Designing a nanobody against a putative pterin-4-alpha-carbinolamine dehydratase

The target is a putative pterin-4-alpha-carbinolamine dehydratase from Prochlorococcus marinus, and the sequence may cover just one domain.

Target sequence: MEPYLLRDEELKELVVKIPGWEIKSEQIQREFSFANFIEAFSFMTKVALICEKYNHHPNWENIYSKVIISLNTHDLGGITNLDQTLASEINKIFDQ

The binder is a nanobody of 125 residues, with three variable loops, CDR1 to CDR3, on a supporting framework.

Starting sequence: EVQLVESGGGLVEAGGSLRLSCVASGLISTLEIMAWFRQVPGQEREFVSHIRVDDDKTYYADSVKGRFTISRDNAKNAMYLQMNELKPDDTAVYYCAAVLKLDSRGRYRDYKAFWGQGTQVTVSS

Co-folded model of the target and the binder:
Amino acid sequence: MEPYLLRDEELKELVVKIPGWEIKSEQIQREFSFANFIEAFSFMTKVALICEKYNHHPNWENIYSKVIISLNTHDLGGITNLDQTLASEINKIFDQ
Amino acid sequence: EVQLVESGGGLVEAGGSLRLSCVASGLISTLEIMAWFRQVPGQEREFVSHIRVDDDKTYYADSVKGRFTISRDNAKNAMYLQMNELKPDDTAVYYCAAVLKLDSRGRYRDYKAFWGQGTQVTVSS
């Protein structure tokens, strides 16, 4: 997949196309909450596999039962179709 | 905080019509887009239509073009979906969504979507 920067109209559409993600500080970001740490870590492990598939890795934070995932494409200086695609895949993992 | 309340769903025979309403309330001064999505259990949420707040330009999924009309009443912060020539395939939970520009000083492209609880539309054959 060849990454390209999303235009402003595409950014507005992004937040409805991939539920739960918001655009904040030139990144797309979502917080995920779980019942406990083991559920949160299991989720992170599944996400890591998809990130390796796309060769695209988030900035993320885990505090006990919460995981915050932030994505952008640093080399292009913004939010890309690759970020949107990866966020959509992460949602599919969460919704399982 | 923003709240969206849908109404107008129900049971209708194929070929019939329904009009959905969505009223937005709360801190909505930065509203950019209002949209309709629908979802059948076990499937992903599907785009139906949206309207841009600044110029009222409208967009439709191919499956509903010519049959559905989105409109907005700016004074009431309300959005409507007129659904005509309804088909059994239109059966779904219909969700209202609103996209707001976040009040982040120095950040003009911060966006967040808010969703209603959904209203059921059932089209019998």

Numbering runs sequentially along each chain and follows no antibody scheme. The site centres on a helical stretch of the target, where charged Asp8, Glu9, Lys12 and Glu13 lie among nonpolar Leu11, Val15 and Val16. Beside it are a strand bearing Glu22, Ile23 and Lys24 and a loop bearing Ser25 and Glu26.

Each step makes one or more swaps in the parent, meaning the best binder so far, and is compared with it. Every structure, and every verdict on whether binding rises, falls or holds, comes from computation rather than measurement.

Step 1. The thing to know about threonine in place of Ile28, in CDR1, is that it is predicted to strengthen the interaction with the target. Neither side chain makes lasting contact, and the binder's Lys112 loses its salt bridge to the target's Glu22, so the contacts do not explain the gain. This variant becomes the parent.

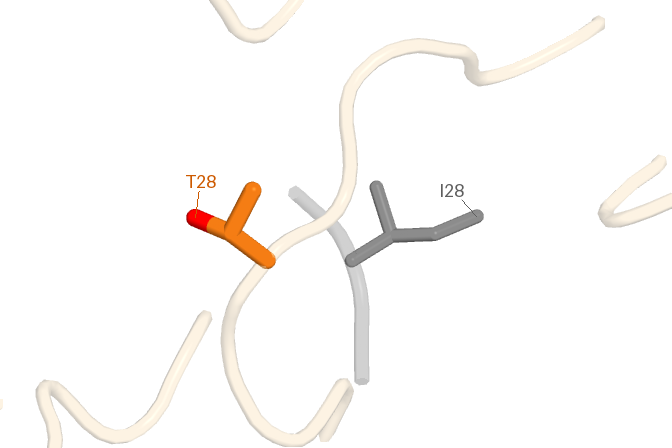
Threonine in place of Ile28, with the old binder laid onto the new pose and no target residue near enough to draw; close-ups show old side chains gray, new ones orange and target residues blue. The close-ups each come from a single predicted structure, whose polar contacts are dashed; the discussion ignores those that don't recur across predictions.

Step 2. For the variant with leucine in place of Ile33, also in CDR1, the modelled interface binds better. Isoleucine rests against the target's Lys12, while leucine only brushes Lys12 and Glu13. Both are nonpolar and equal in size, so the benefit may come from leucine branching farther from the backbone. Leu33 is carried forward.

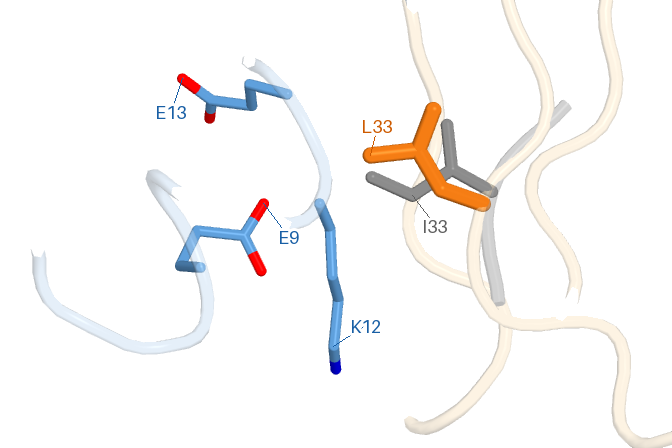
Leucine in place of Ile33, with the target's Glu9, Lys12 and Glu13.

Step 3. Predicted binding with alanine in place of Thr58, in CDR2, is about the same. Neither residue engages the target, so the lost hydroxyl probably has no role at the interface. The parent keeps Thr58.

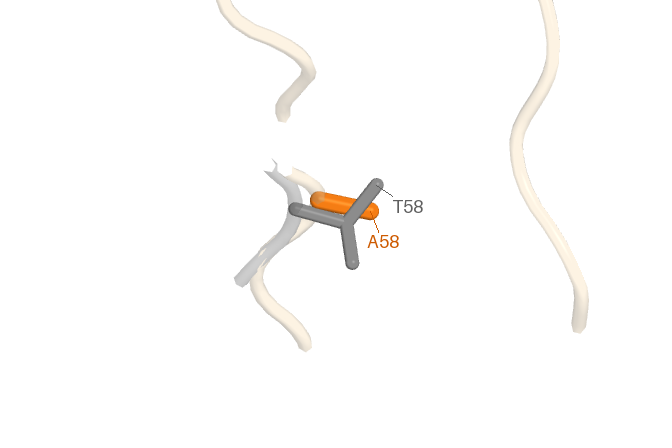
Alanine in place of Thr58, with no target residue near enough to draw.

Step 4. With arginine in place of Asp110, in CDR3, the binder is predicted to fall far short of the parent. Aspartate lies against the target's Lys24 and hydrogen-bonds to the backbone of Ser25. Arginine touches the target's Ile23 and forms a salt bridge with Glu22, but gives up that hydrogen bond and brings positive charge close to Lys24. Those costs apparently dominate, and Asp110 stays.

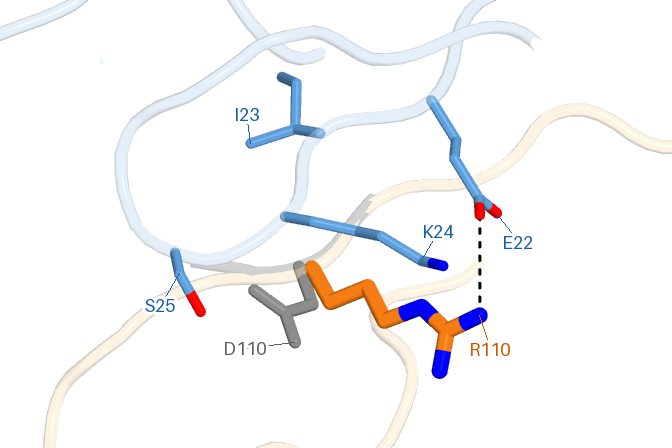
Arginine in place of Asp110, with the target's Glu22, Ile23, Lys24 and Ser25.

Step 5. The thing to know about aspartate in place of Leu33 is that it greatly weakens the predicted interaction. Leucine's light contacts give way to a salt bridge with the target's Lys12, but the new negative charge also sits near the target's Glu9. The binder's Lys112 regains its bridge to the target's Glu22, while the binder's His50 stops leaning on Glu13. A neutral side chain seems better suited to these mixed charges, and Leu33 remains.

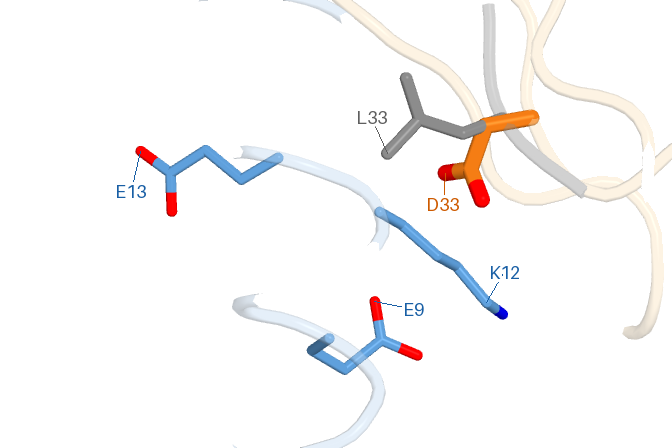
Aspartate in place of Leu33, with the target's Glu9, Lys12 and Glu13.

Step 6. For the variant with aspartate in place of Ala113, in CDR3, the interface is expected to bind far worse. Alanine's methyl group meets the target's Val15. The variant cannot be placed reliably on the target, so its contacts are unknown, but a larger, charged group plausibly fits poorly on this nonpolar spot. Ala113 is retained.

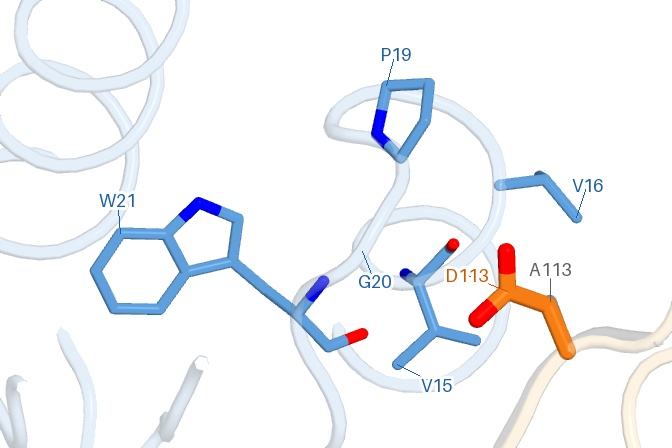
Aspartate in place of Ala113, laid onto the parent's pose, with target residues including Val15, Val16 and Pro19.

Step 7. With histidine in place of Tyr108, lysine in place of Arg109 and phenylalanine in place of Asp110, all in CDR3, predicted binding is weaker. His108 gains contact with the target's Ser25, and Lys109 adds a salt bridge to the target's Asp8, which arginine merely touched. Phe110 still meets the target's Lys24 but cannot hydrogen-bond to the Ser25 backbone. That loss echoes step 4, though no single swap can be blamed here. None is kept.

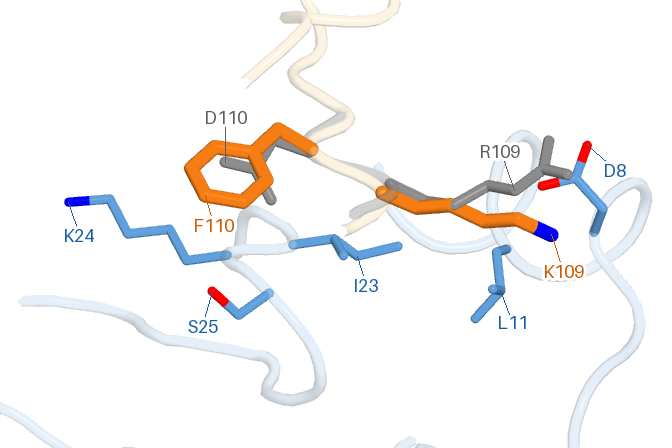
Lysine in place of Arg109 and phenylalanine in place of Asp110, with target residues including Asp8, Lys24 and Ser25.

Step 8. With aspartate in place of Glu32, in CDR1, the binder is predicted to underperform the parent by a wide margin. Both acids lie against the target's Lys12 and form a salt bridge with it, so the contacts leave the drop unexplained. Aspartate is one methylene shorter and may reach the lysine with poorer geometry. Glu32 stays.

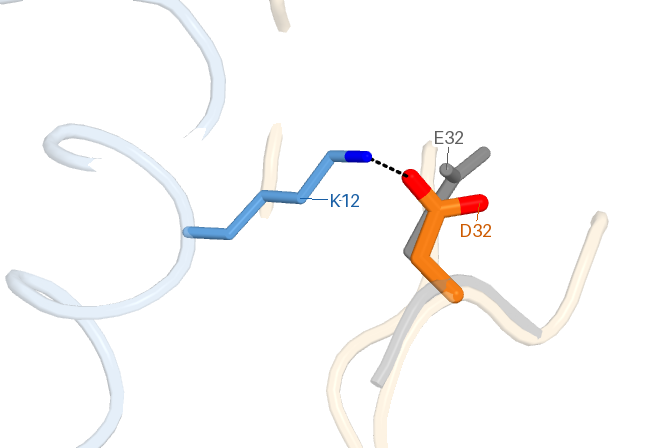
Aspartate in place of Glu32, with the target's Lys12.

Step 9. The thing to know about phenylalanine in place of Arg52, in CDR2, is that it strengthens the computed interaction. Arginine touches the target's Glu9 and forms a salt bridge with it, whereas the ring spreads across Glu9, Lys12 and Glu13. The binder's Leu33 also settles against the target's Lys12, although the binder's Asp55 now lies near the similarly charged Glu9. Covering the carbon stems of these charged residues seems worth more than the salt bridge. This is the new parent.

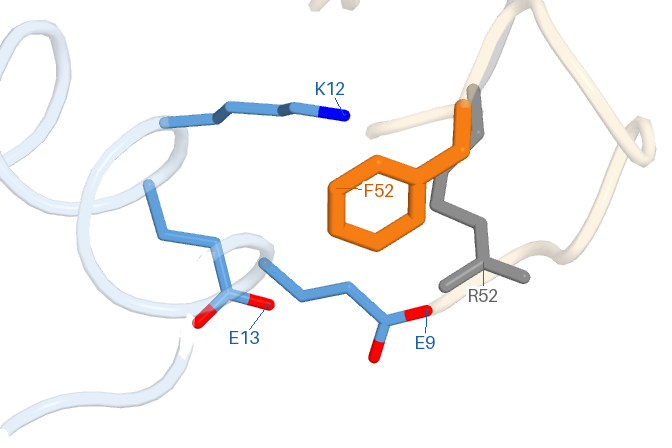
Phenylalanine in place of Arg52, with the target's Glu9, Lys12 and Glu13.

Step 10. For the variant with glutamate in place of His50, phenylalanine in place of Tyr111 and tryptophan in place of Ala113, the interface is predicted to bind far worse. No dependable pose emerges. In the parent, His50 of CDR2 hydrogen-bonds to the target's Glu13, Tyr111 of CDR3 hydrogen-bonds to Asp8, and Ala113 meets Val15 and Val16. An acid facing an acid, a missing hydroxyl and added bulk could each contribute. The parent stands.

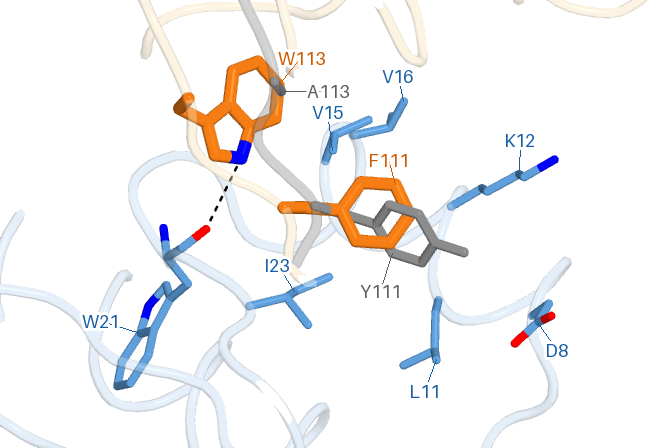
Phenylalanine in place of Tyr111 and tryptophan in place of Ala113, with target residues including Asp8, Val15 and Val16.

Step 11. With glutamate in place of Tyr59, histidine in place of Arg109 and phenylalanine in place of Ala113, computed binding is much weaker. Position 59, in CDR2, loses its faint contact with the target's Glu9 and Glu13. Position 109 trades the target's Leu11 and Glu26 for hydrogen bonds to Asp8, and Phe113 reaches Val15, Pro19 and Gly20. The whole binder shifts, making new framework contacts but loosening those of its Leu33, His50 and Phe52. Bulk at 113 may be responsible, though it is not tested alone here. All are discarded.

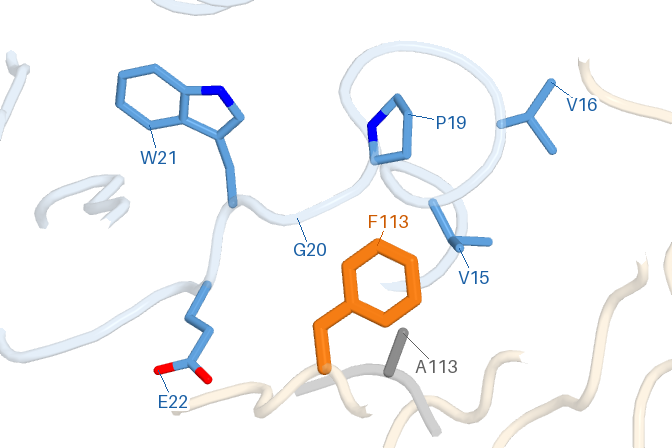
Phenylalanine in place of Ala113, with target residues including Val15, Val16, Pro19 and Gly20.

Step 12. With glycine in place of Asp54, in CDR2, the binder roughly matches the parent in predicted binding. Neither residue holds on to the target, and the binder's Val99 loses contact with the target's Lys12 at no evident cost. Asp54 remains.

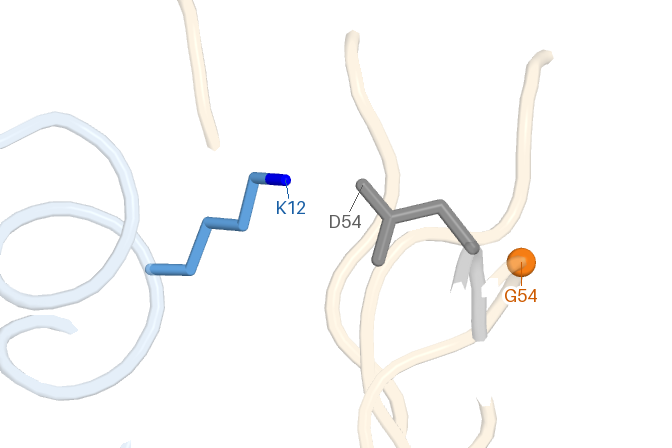
Glycine in place of Asp54, with the target's Lys12.

Step 13. The thing to know about lysine in place of Arg109, on its own, is that it leaves the predicted interaction essentially unchanged. Arginine touches the target's Leu11 and pairs with Glu26, while lysine pairs with Asp8. The binder's Asp110 also picks up contact with the target's Ile23. One salt bridge apparently stands in for another, and the parent is unchanged.

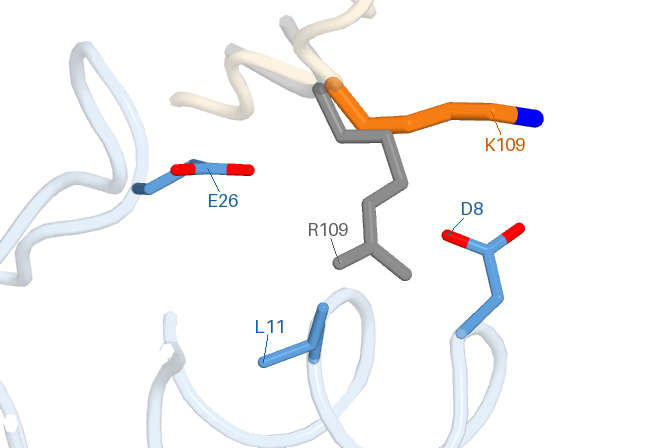
Lysine in place of Arg109, with the target's Asp8, Leu11 and Glu26.

Step 14. For the variant with threonine in place of Asp55, in CDR2, the modelled interface binds no differently. Threonine makes no lasting contact but removes a negative charge near the target's Glu9, which now pairs with the binder's Lys57. The repulsion may be mild, or its relief offset by the binder's Val99 leaving the target's Lys12. Asp55 stays.

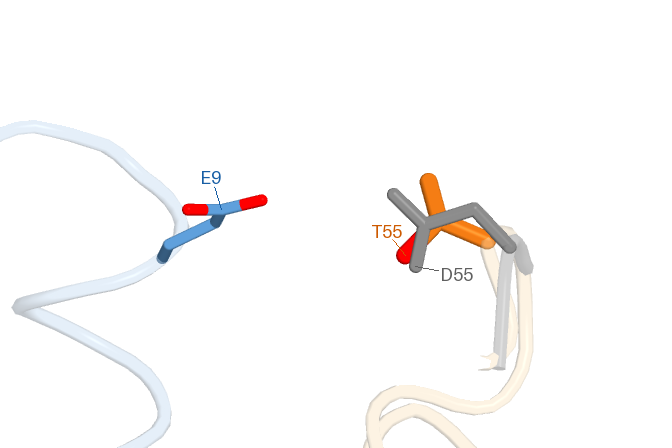
Threonine in place of Asp55, with the target's Glu9.

Step 15. With proline in place of Thr30, alanine in place of Asp103 and lysine in place of Arg109, predicted binding is stronger. Positions 30, in CDR1, and 103, in CDR3, make no lasting contact before or after. Lys109 gives up the target's Leu11 and Glu26 and only grazes Asp8 and Ile23, while the binder's Asp110 gains contact with Ile23. Lysine alone was neutral, so the gain presumably involves one or both of the other swaps, perhaps through loop shape. All three enter the parent.

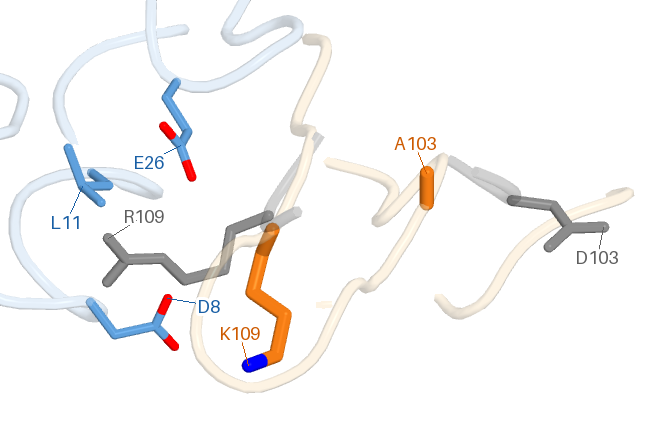
Lysine in place of Arg109 and alanine in place of Asp103, with the target's Asp8, Leu11 and Glu26.

Step 16. With aspartate in place of Glu32, histidine in place of Tyr108 and valine in place of Tyr111, the binder is expected to trail the parent badly. Asp32 keeps the bridge to the target's Lys12, and His108 adds Leu11 to tyrosine's contact with Glu26. Val111 retains the target's Val15 and Ile23, including the backbone hydrogen bond, but loses Asp8, Leu11 and Lys12. The binder's Asp110 also slips off the target's Ile23 and Lys24. Losing the ring at 111 looks costly, but Asp32 alone brought a large drop earlier, so the blame cannot be apportioned. The parent is retained.

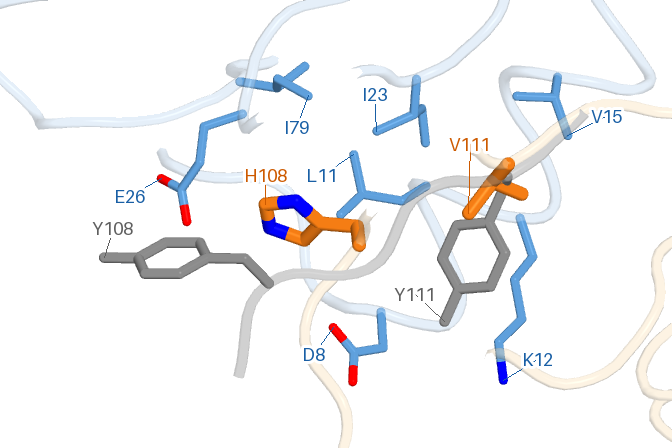
Valine in place of Tyr111 and histidine in place of Tyr108, with target residues including Asp8, Leu11, Ile23 and Glu26.

Step 17. The thing to know about tyrosine in place of Arg105, in CDR3, is that it makes little difference to the predicted interaction. Arginine only skims the target's Glu26 and tyrosine finds no regular partner, so little seems at stake. Arg105 stays.

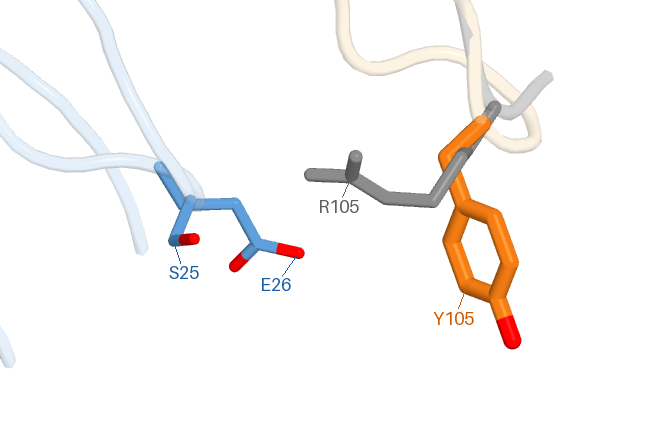
Tyrosine in place of Arg105, with the target's Ser25 and Glu26.

Step 18. For the variant with methionine in place of Ala113, the computed interface binds far worse. Methionine meets the target's Val15 and Val16 as alanine does, and the framework gains contacts. However, the binder's Leu33 leaves the target's Glu13, its Phe52 leaves Glu9, and its Glu44 approaches the target's acidic Asp95. Since even a flexible nonpolar replacement disturbs the fit, limited room is the likely explanation. Ala113 is kept.

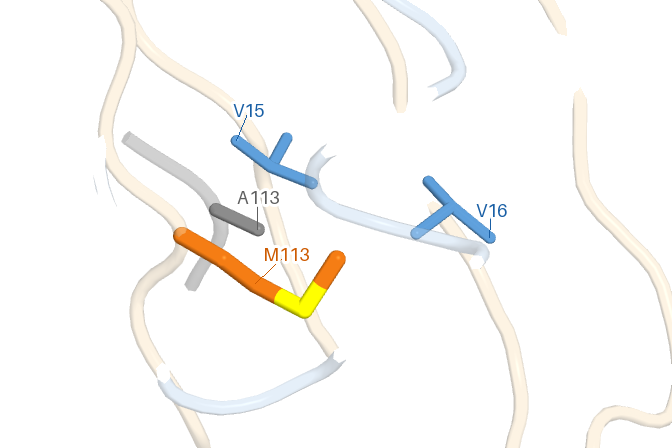
Methionine in place of Ala113, with the target's Val15 and Val16.

Step 19. Predicted binding with phenylalanine in place of Val99, in CDR3, is much weaker. Valine sits against the target's Val15, while the variant yields no trustworthy pose from which to read contacts. The ring may be too large for this spot. Val99 stays.

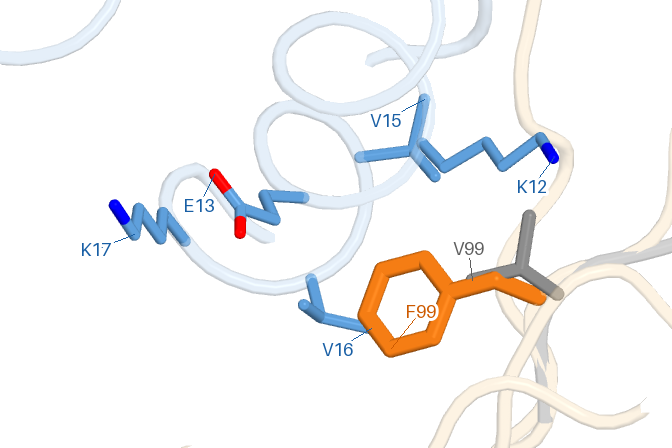
Phenylalanine in place of Val99, laid onto the parent's pose, with target residues including Lys12, Val15 and Val16.

The best design overall comes from step 15 and carries Thr28, Pro30, Leu33, Phe52, Ala103 and Lys109. It is predicted to bind far better than the starting nanobody, with a confidently modelled interface.

Final sequence: EVQLVESGGGLVEAGGSLRLSCVASGLTSPLELMAWFRQVPGQEREFVSHIFVDDDKTYYADSVKGRFTISRDNAKNAMYLQMNELKPDDTAVYYCAAVLKLASRGRYKDYKAFWGQGTQVTVSS

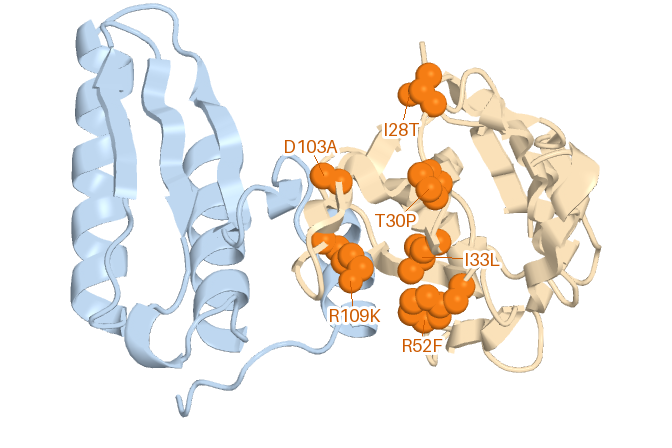
The final complex, with the target pale blue, the binder pale orange and side chains that differ from the start as orange spheres.

What does this target want? Over its Val15 and Val16, the predictions favor a close nonpolar fit, with small side chains at the binder's Val99 and Ala113 and support from framework Phe37 and Trp115. The binder's Tyr111 appears to be an anchor, covering the target's Leu11, Lys12, Val15 and Ile23 and hydrogen-bonding to Asp8 and the Ile23 backbone, though it is never swapped alone. Next to it, Asp110 supplies a favored acid beside the target's Lys24 and a hydrogen bond to the Ser25 backbone.

On the charged part of the helix, the predictions favor the binder's full-length Glu32 opposite the target's Lys12, and nonpolar Leu33 and Phe52 over the stems of the charged side chains. The binder's His50 adds a hydrogen bond to the target's Glu13. Binder positions 54, 55, 58, 105 and 109 tolerate the single swaps tried, and swaps outside the interface, as at 28, can still help.

The predictions argue against anything larger than alanine at 113, a bulky ring at 99, a shorter acid at 32, an acid at 33 and a positive charge at 110. A new salt bridge is no reason to expect better binding when it also puts like charges side by side.